A nanobody against a ribonuclease P protein, one replacement at a time

The target is the ribonuclease P protein component from Vibrio vulnificus.

Target sequence: MNTYAFNRELRLLTPEHYQNVFQQAHRAGSPHFTIIARNNNLSHPRLGLAVPKKQIKTAVGRNRFKRLARESFRNTQHQLPNKDFVVIAKKSAQDLSNEELFKLFDKLWHRLSRPSRG

Starting nanobody, numbered sequentially rather than by an antibody scheme: EVQLLESGGGEVQPGGSLRLSCAASGFTLSDYFMSWYRQAPGKQREWVSVIVDVDFILYAESVKGRFTISRDNAKNTLYLQMSSLRAEDTAVYYCVRLNIPDVDDPKKPYDYWGQGTLVTVKP

Backbone model:
Amino acid sequence: MNTYAFNRELRLLTPEHYQNVFQQAHRAGSPHFTIIARNNNLSHPRLGLAVPKKQIKTAVGRNRFKRLARESFRNTQHQLPNKDFVVIAKKSAQDLSNEELFKLFDKLWHRLSRPSRG
Amino acid sequence: EVQLLESGGGEVQPGGSLRLSCAASGFTLSDYFMSWYRQAPGKQREWVSVIVDVDFILYAESVKGRFTISRDNAKNTLYLQMSSLRAEDTAVYYCVRLNIPDVDDPKKPYDYWGQGTLVTVKP
């Protein structure tokens, strides 16, 4: 039974959380946004968001992107590996429809769900 | 063709400052994740800082507050301003363009590394 699946436990909250992802990140991108990921030691994935004001200037636009990213993560979380994910928005993401953004998120989640190569 | 040329290394006293430069050619620097790594003698390579294509910046904890990454898009150049230098900062510093695989291109492209510039902080 799905309650609000994007609780505090599923969020990257501290600068240290974000720094840890960048140290040995797996990376996948598009012209519109990038997702980086690192294995965690938890029993679930986590999500962090970077939506720079220099890229998406309006609060409405930034909140829309954040909402869509969280919704995509929430709906995919049970298929995601136990990784910490950081989504980084580019200016052009605001030009995509909700459907286009969700399709692109699905491609990137899939790319980052493959096992690490040894 | 992609080229990264680091400069600005040298010897410095503890507490001193240096500015490293990385001149990039063959690509637009601001379109990529750009990073500094370093390797001290006998140690593995260590991440120092990253600036992503949207000016989101992160630092390793060991350099936070002392180092500043930046770029000059007109000169296509990445910088690392280092201050309050310590003996443990002695290393070869590398400019790196991080590969971000495109979802529509499944190839395994490589990160691009410069040749490095040596920073020595005297004991």

All structures and binding changes described here are computational predictions, and none has been confirmed by measurement.

Q: The binder's Tyr32, in CDR1, makes no lasting contact with the target. Can you tell me whether Y32H damages the interface?

A: No, it is predicted to benefit binding. His32 has no consistent partner on the target either, so the contacts do not explain the gain. Y32H is carried forward into the baseline, the best design so far, on which each new replacement is made and judged.

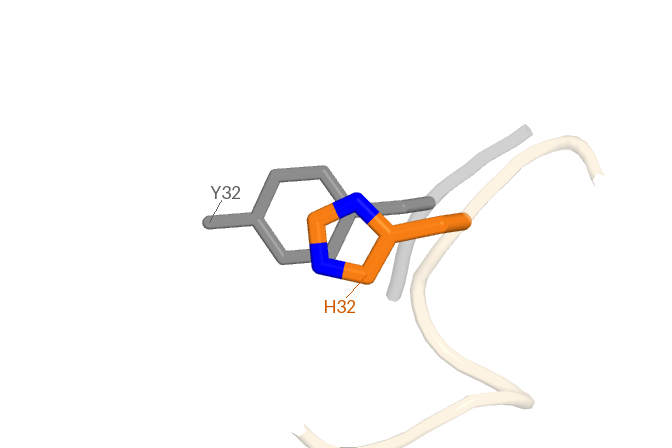
Y32H, with the old side chain in gray and the new one in orange; target residues, blue in these close-ups, are too distant to be drawn here. Dashes in these pictures mark polar contacts in a single prediction; a bond that most other predictions lack is treated as absent in the text.

Q: In CDR3, the binder's Pro101 rests against target Arg27 and shares a backbone hydrogen bond with Gly29. Might P101Y be expected to bind more poorly?

A: No; predicted binding is similar. The nanobody shifts, placing Tyr101 against target Gln55 and Lys90, with its backbone hydrogen-bonded to Lys90. Binder Asp31 gains a salt bridge to target Lys54, while binder Val50 leaves target Phe22. Gains and losses seem to cancel, and the baseline stays.

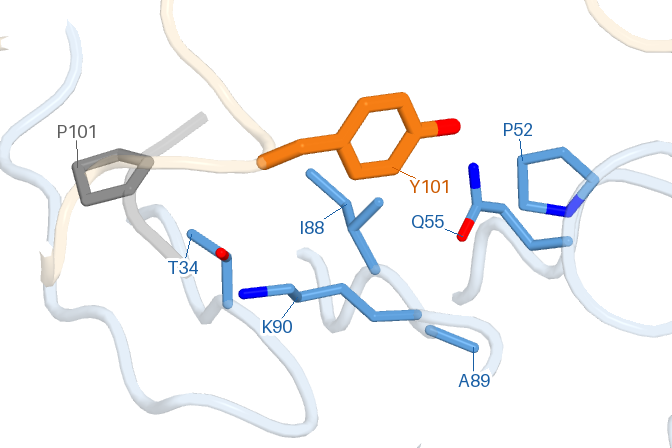
P101Y, with the old binder laid onto the new pose, near target Gln55, Ile88 and Lys90.

Q: The binder's Val103, also in CDR3, lies against target Lys107 and Leu108 and bonds backbone to backbone with Gly29. Judge V103T: does binding drop?

A: Yes, predicted binding drops steeply, and the nanobody can no longer be placed reliably. Threonine is close to valine in shape but trades a methyl for a hydroxyl. Without a dependable structure, it is unclear why that costs so much. Valine stays.

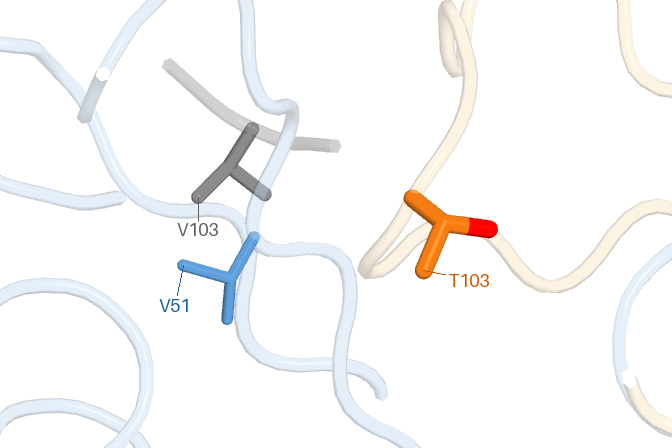
V103T, with the old binder laid onto the new pose, near target Val51.

Q: The binder's Leu98, early in CDR3, leans on target Arg27. Can you tell me whether L98Y harms the interface?

A: No, binding is predicted to hold. Tyr98 still meets Arg27 and adds a hydrogen bond to the backbone of target Phe22. Losses elsewhere may offset this, since binder Trp47 parts from Phe22 and binder Tyr59 loses its backbone bond to target Gln19. The replacement is not kept.

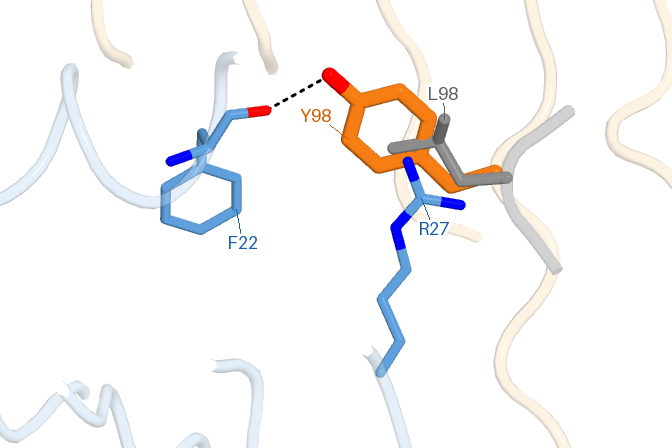
L98Y beside target Phe22 and Arg27.

Q: Back at binder Val103, with its contacts to target Gly29, Lys107 and Leu108, might V103K be expected to bind more poorly?

A: No; binding is expected to be similar. Lys103 touches target Ser30 but sits near the like charge of target Lys90. Binder Asp104 loses its salt bridge to target Lys107, while binder Asp102 forms one with target Arg111. The loop appears to compensate by changing partners. The baseline is unchanged.

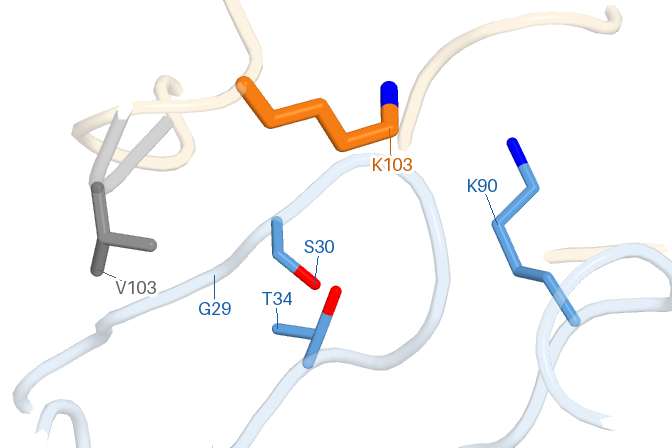
V103K, with the old binder laid onto the new pose, near target Gly29, Ser30 and Lys90.

Q: In the baseline, the binder's CDR3 residue Asp104 forms a salt bridge with target Lys107. Judge D104W: does binding drop?

A: Yes, it drops sharply in the prediction, leaving no trustworthy arrangement of the complex. The lost bridge is probably not the whole cause, because V103K gives it up at no net cost. A bulky indole may simply be hard to fit into this loop. Asp104 is retained.

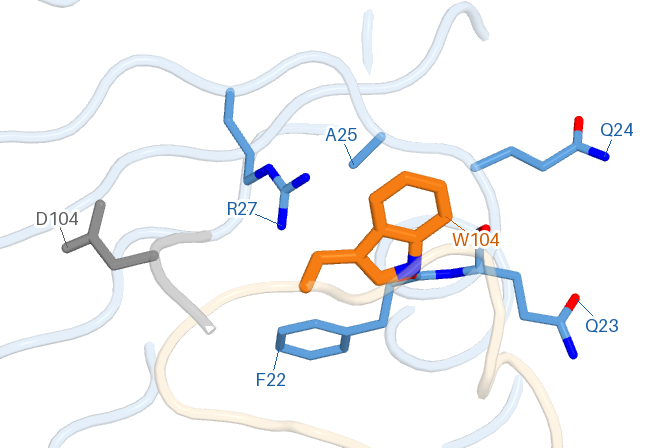
D104W, with the old binder laid onto the new pose, near target Phe22, Gln23 and Arg27.

Q: Binder Pro101 contacts target Arg27 and the backbone of Gly29. Can you tell me whether P101Q damages the interface?

A: No, predicted binding holds. Gln101 finds no regular partner, and the nanobody moves. Its Ser30 and Asp31 engage target Lys54, while its Trp47 leaves target Phe22 and Gln23. Together with P101Y, this suggests that proline influences how the binder sits more than its predicted affinity. The baseline keeps proline.

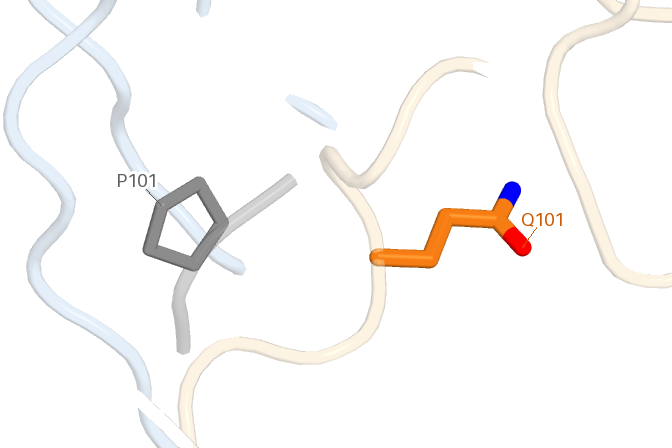
P101Q, with the old binder laid onto the new pose and no target residue near enough to draw.

Q: In CDR2, the binder's Asp55 sits against target Lys54. Might D55E be expected to bind more poorly?

A: Yes, poorer binding is expected. Glu55 lies against target Lys53 instead and hydrogen-bonds to its backbone. Binder Phe33 also loses touch with target Thr34. The charge is unchanged, so the extra methylene may be what fits badly beside these lysines. The design is set aside.

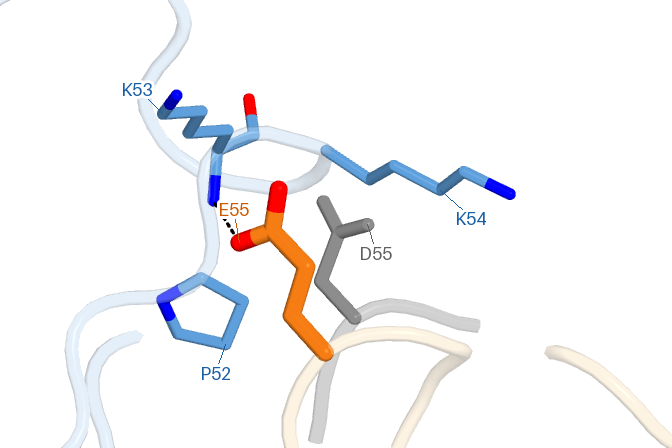
D55E beside target Pro52, Lys53 and Lys54.

Q: The binder's Phe33, in CDR1, nestles against target Phe22, Thr34 and Ile88. Judge F33T: does binding drop?

A: Yes, computed binding falls a long way, and no convincing bound structure emerges. A small, polar threonine probably cannot cover the largely hydrophobic patch that the phenyl ring shields from water. Phe33 stays.

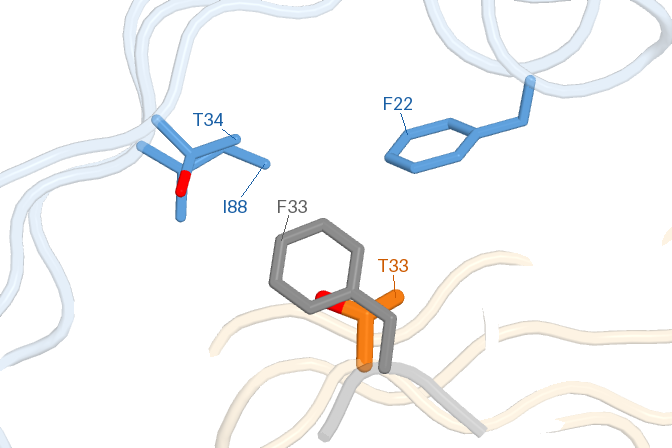
F33T beside target Phe22, Thr34 and Ile88.

Q: Binder Val103 bonds to target Gly29 through its backbone and touches Lys107 and Leu108. Can you tell me whether V103D damages the interface?

A: Yes, binding is predicted to suffer. Asp103 makes a salt bridge with target Lys107 and a backbone hydrogen bond to Arg111, and binder Asp104 switches from Lys107 to Arg111. These charge pairs apparently fail to repay the lost Gly29 and Leu108 contacts; exposed salt bridges often yield little because they compete with water. The baseline stands.

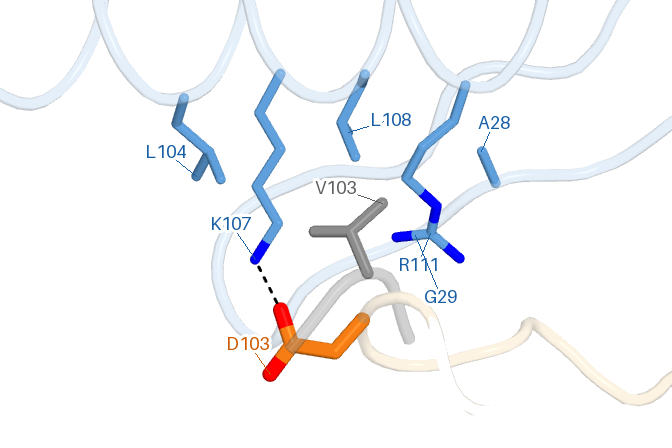
V103D near target Gly29, Lys107, Leu108 and Arg111.

Q: The binder's Asn99, in CDR3, hydrogen-bonds through its backbone to target Arg27. Might N99Y be expected to bind more poorly?

A: Yes, much poorer binding is expected, and the binder's position becomes uncertain. Tyrosine has the same backbone atoms to offer, so its large ring may be disturbing the loop shape that presents them. Asn99 remains.

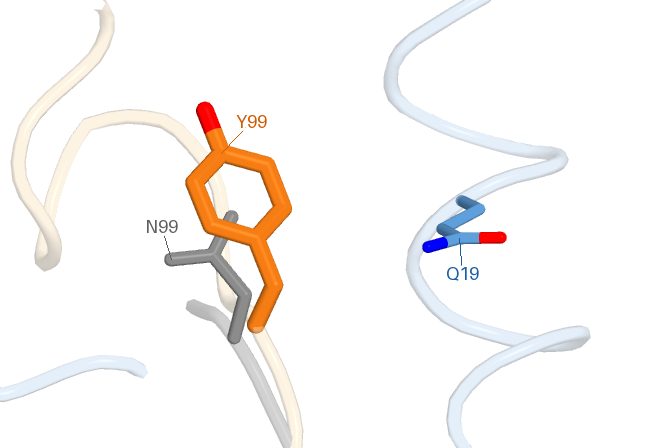
N99Y, with the old binder laid onto the new pose, near target Gln19.

Q: The binder's Asp102, in CDR3, only grazes target Gly29, Ser30 and Pro31. Judge D102P: does binding drop?

A: Yes, predicted binding drops heavily, with no well-defined complex. Proline removes a backbone NH and restricts rotation, and directly after the binder's Pro101 it may lock the loop into an unsuitable shape. The replacement is discarded.

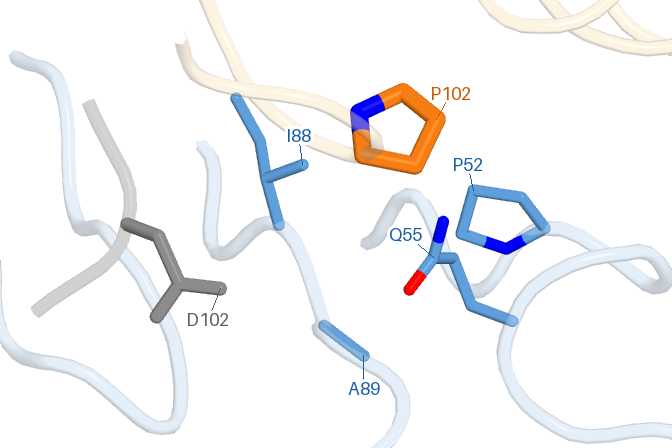
D102P, with the old binder laid onto the new pose, near target Pro52, Gln55 and Ile88.

Q: Consider binder Val103 again, next to target Gly29, Lys107 and Leu108. Can you tell me whether V103M harms the interface?

A: Yes, predicted binding suffers badly, and the modelled placement is too uncertain to interpret. Methionine is nonpolar like valine, while the similarly long lysine is tolerated, so neither polarity nor length alone accounts for the result. The baseline keeps valine.

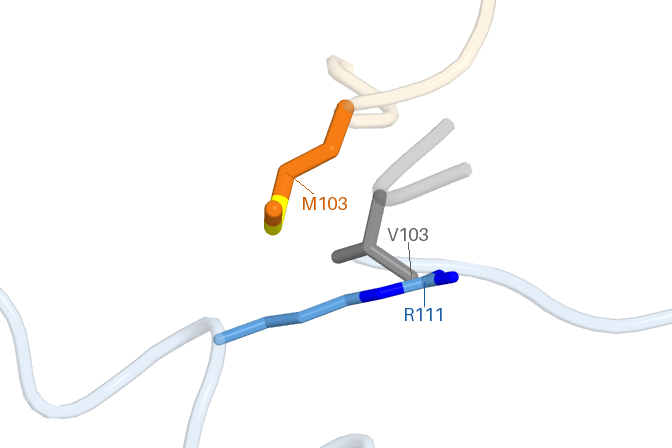
V103M, with the old binder laid onto the new pose, near target Arg111.

Q: The binder's Pro106, in CDR3, has no persistent contact with the target. Might P106T be expected to bind more poorly?

A: Yes, weaker binding is expected. Thr106 also stays out of the interface, but contacts change elsewhere. Binder Ser30 and Asp31 pick up target Lys54, while binder Phe33 and Trp47 lose target Thr34 and Phe22, respectively. Proline may help indirectly by stiffening the loop, and it stays.

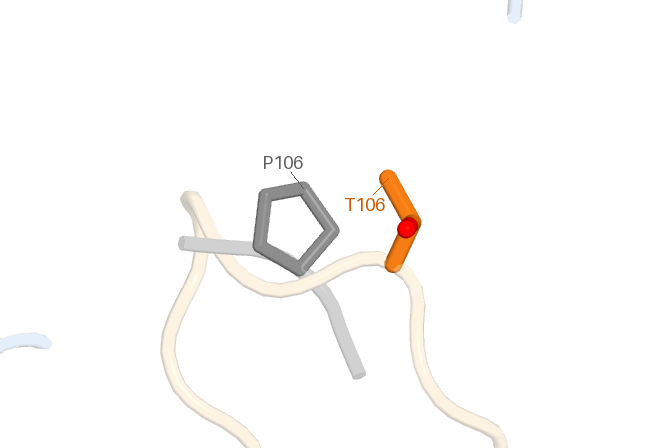
P106T, with no target residue near enough to draw.

Q: Binder Asp102 lightly brushes target Gly29, Ser30 and Pro31. Judge D102T: does binding drop?

A: Yes, it is predicted to drop. Thr102 settles against target Gly29 and makes a backbone hydrogen bond to Arg111. However, binder Asp104 loses its bridge to target Lys107, and binder Trp47 loses target Gln19 and Phe22. With both replacements faring worse, aspartate may support the loop's shape or suit the positive charges nearby. It is retained.

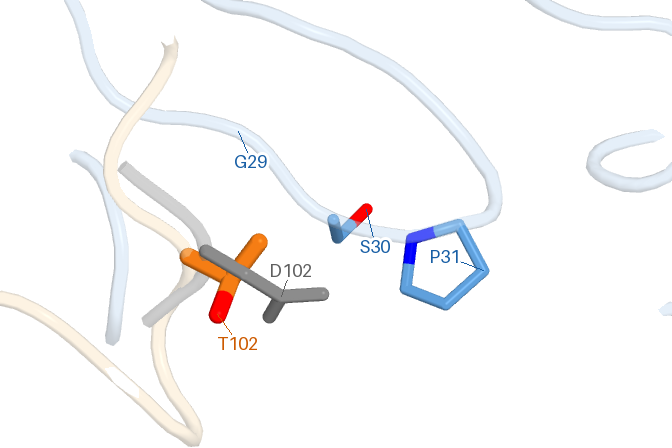
D102T beside target Gly29, Ser30 and Pro31.

Q: The binder's Leu58, in CDR2, lies against target Tyr18 and Phe22. Can you tell me whether L58N damages the interface?

A: Yes, binding is predicted to suffer greatly, and no reliable binding mode is found. Asparagine is near leucine in size, but its amide needs hydrogen-bond partners. The two aromatic rings on this target helix probably favor a hydrocarbon neighbor. Leu58 stays.

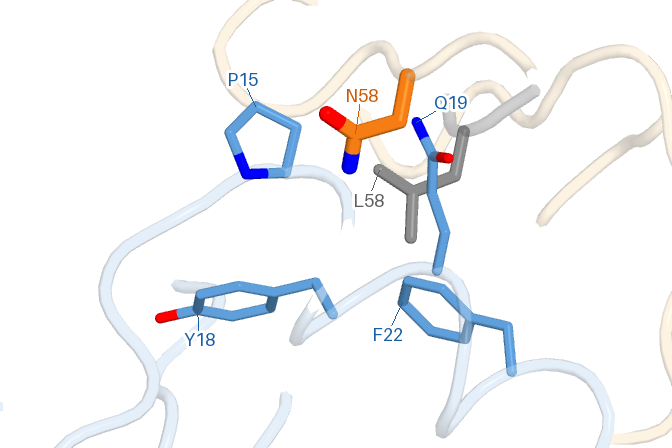
L58N beside target Pro15, Tyr18, Gln19 and Phe22.

Q: The binder's Asp105, in CDR3, has no stable partner on the target. Might D105S be expected to bind more poorly?

A: No; it is expected to bind better. Ser105 only skims target Arg111, but other contacts appear. Binder Asp53 forms a salt bridge with target Lys90, binder Val54 rests on that same lysine, and the backbone of binder Asp102 bonds to Arg111. The benefit looks indirect, perhaps from easing repulsion within an aspartate-rich loop. D105S joins Y32H in the baseline.

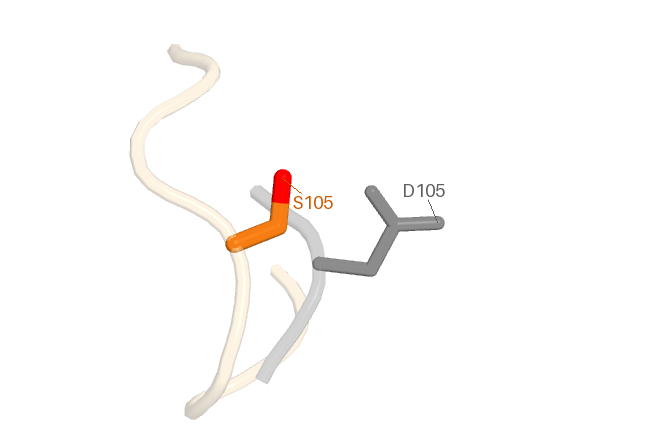
D105S, with no target residue near enough to draw.

Q: In this baseline, binder Val103 touches target Lys107 and Leu108, and its backbone bonds to Gly29 and Arg111. Judge V103L: does binding drop?

A: No, predicted binding climbs. The nanobody shifts, bringing Leu103 against target His26, Arg111 and Leu112, with a backbone-to-backbone hydrogen bond to Arg27. In the binder's framework, Tyr37 gains hydrogen bonds to target Gln19 and Gln23, while Trp47 gives up target Phe22 and Gln23.

Leucine's branched, nonpolar end may suit this new site particularly well. The other replacements at 103 were made without D105S, however, so the comparison is not purely one of side chains. V103L is kept.

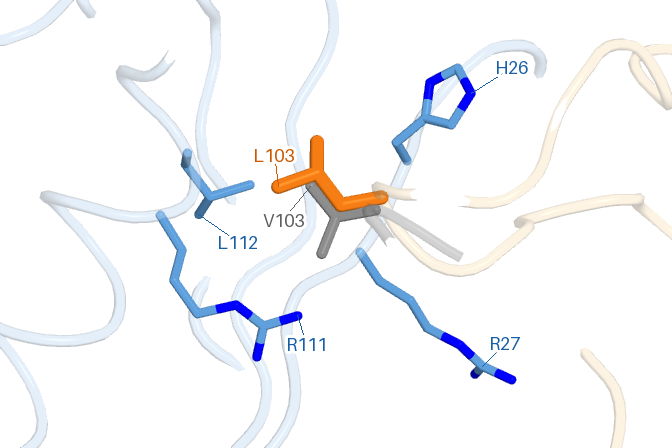
V103L, with the old binder laid onto the new pose, near target His26, Arg27, Arg111 and Leu112.

The best design overall is Y32H/V103L/D105S. It is predicted to bind far better than the starting nanobody, and its interface is modelled with confidence.

Final sequence: EVQLLESGGGEVQPGGSLRLSCAASGFTLSDHFMSWYRQAPGKQREWVSVIVDVDFILYAESVKGRFTISRDNAKNTLYLQMSSLRAEDTAVYYCVRLNIPDLDSPKKPYDYWGQGTLVTVKP

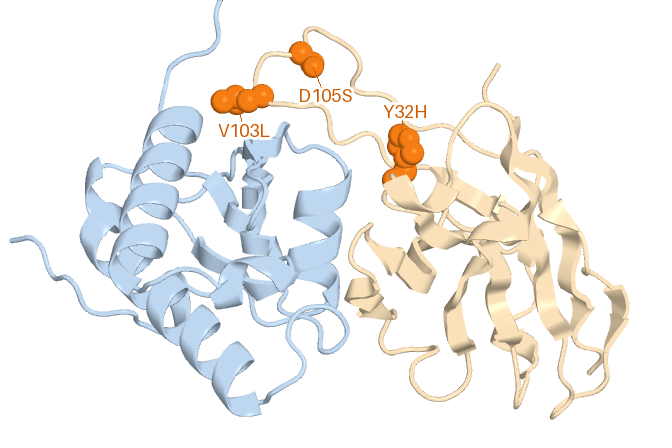
The whole final complex, with the target in pale blue, the binder in pale orange and the Y32H/V103L/D105S side chains as orange spheres.

What does this target want from a binder? The predictions favor a hydrophobic cover over target Phe22 and its neighbors, including Tyr18 and Ile88. In the final design, binder Phe33, Val50, Val52, Phe56 and Ile100 all meet Phe22, while binder Leu58 lies on target Pro15 and Tyr18. Aromatic or aliphatic side chains suit this center, and the polar replacements tried at binder positions 33 and 58 bring large predicted losses. The binder's framework adds aromatics that can hydrogen-bond, with Tyr37 and Trp47 both reaching target Gln19.

Around that center, the models favor short acidic side chains facing basic ones. Binder Asp53 pairs with target Arg27, and binder Asp55, which fares better than glutamate, pairs with target Lys54. In CDR3, binder Pro101 and Leu103 bond to the backbone of Arg27. Leucine is the favored side chain at 103, at least alongside Ser105; on the earlier baseline, lysine is neutral, and threonine, methionine and aspartate are unfavorable.

The predictions also depend on binder side chains that do little at the interface. They favor His32 and Ser105, and favor keeping Asn99, Asp102, Asp104 and Pro106. They argue against bulky aromatics at 99 or 104, against proline at 102, and against judging a replacement by one new hydrogen bond or salt bridge without checking what is lost elsewhere.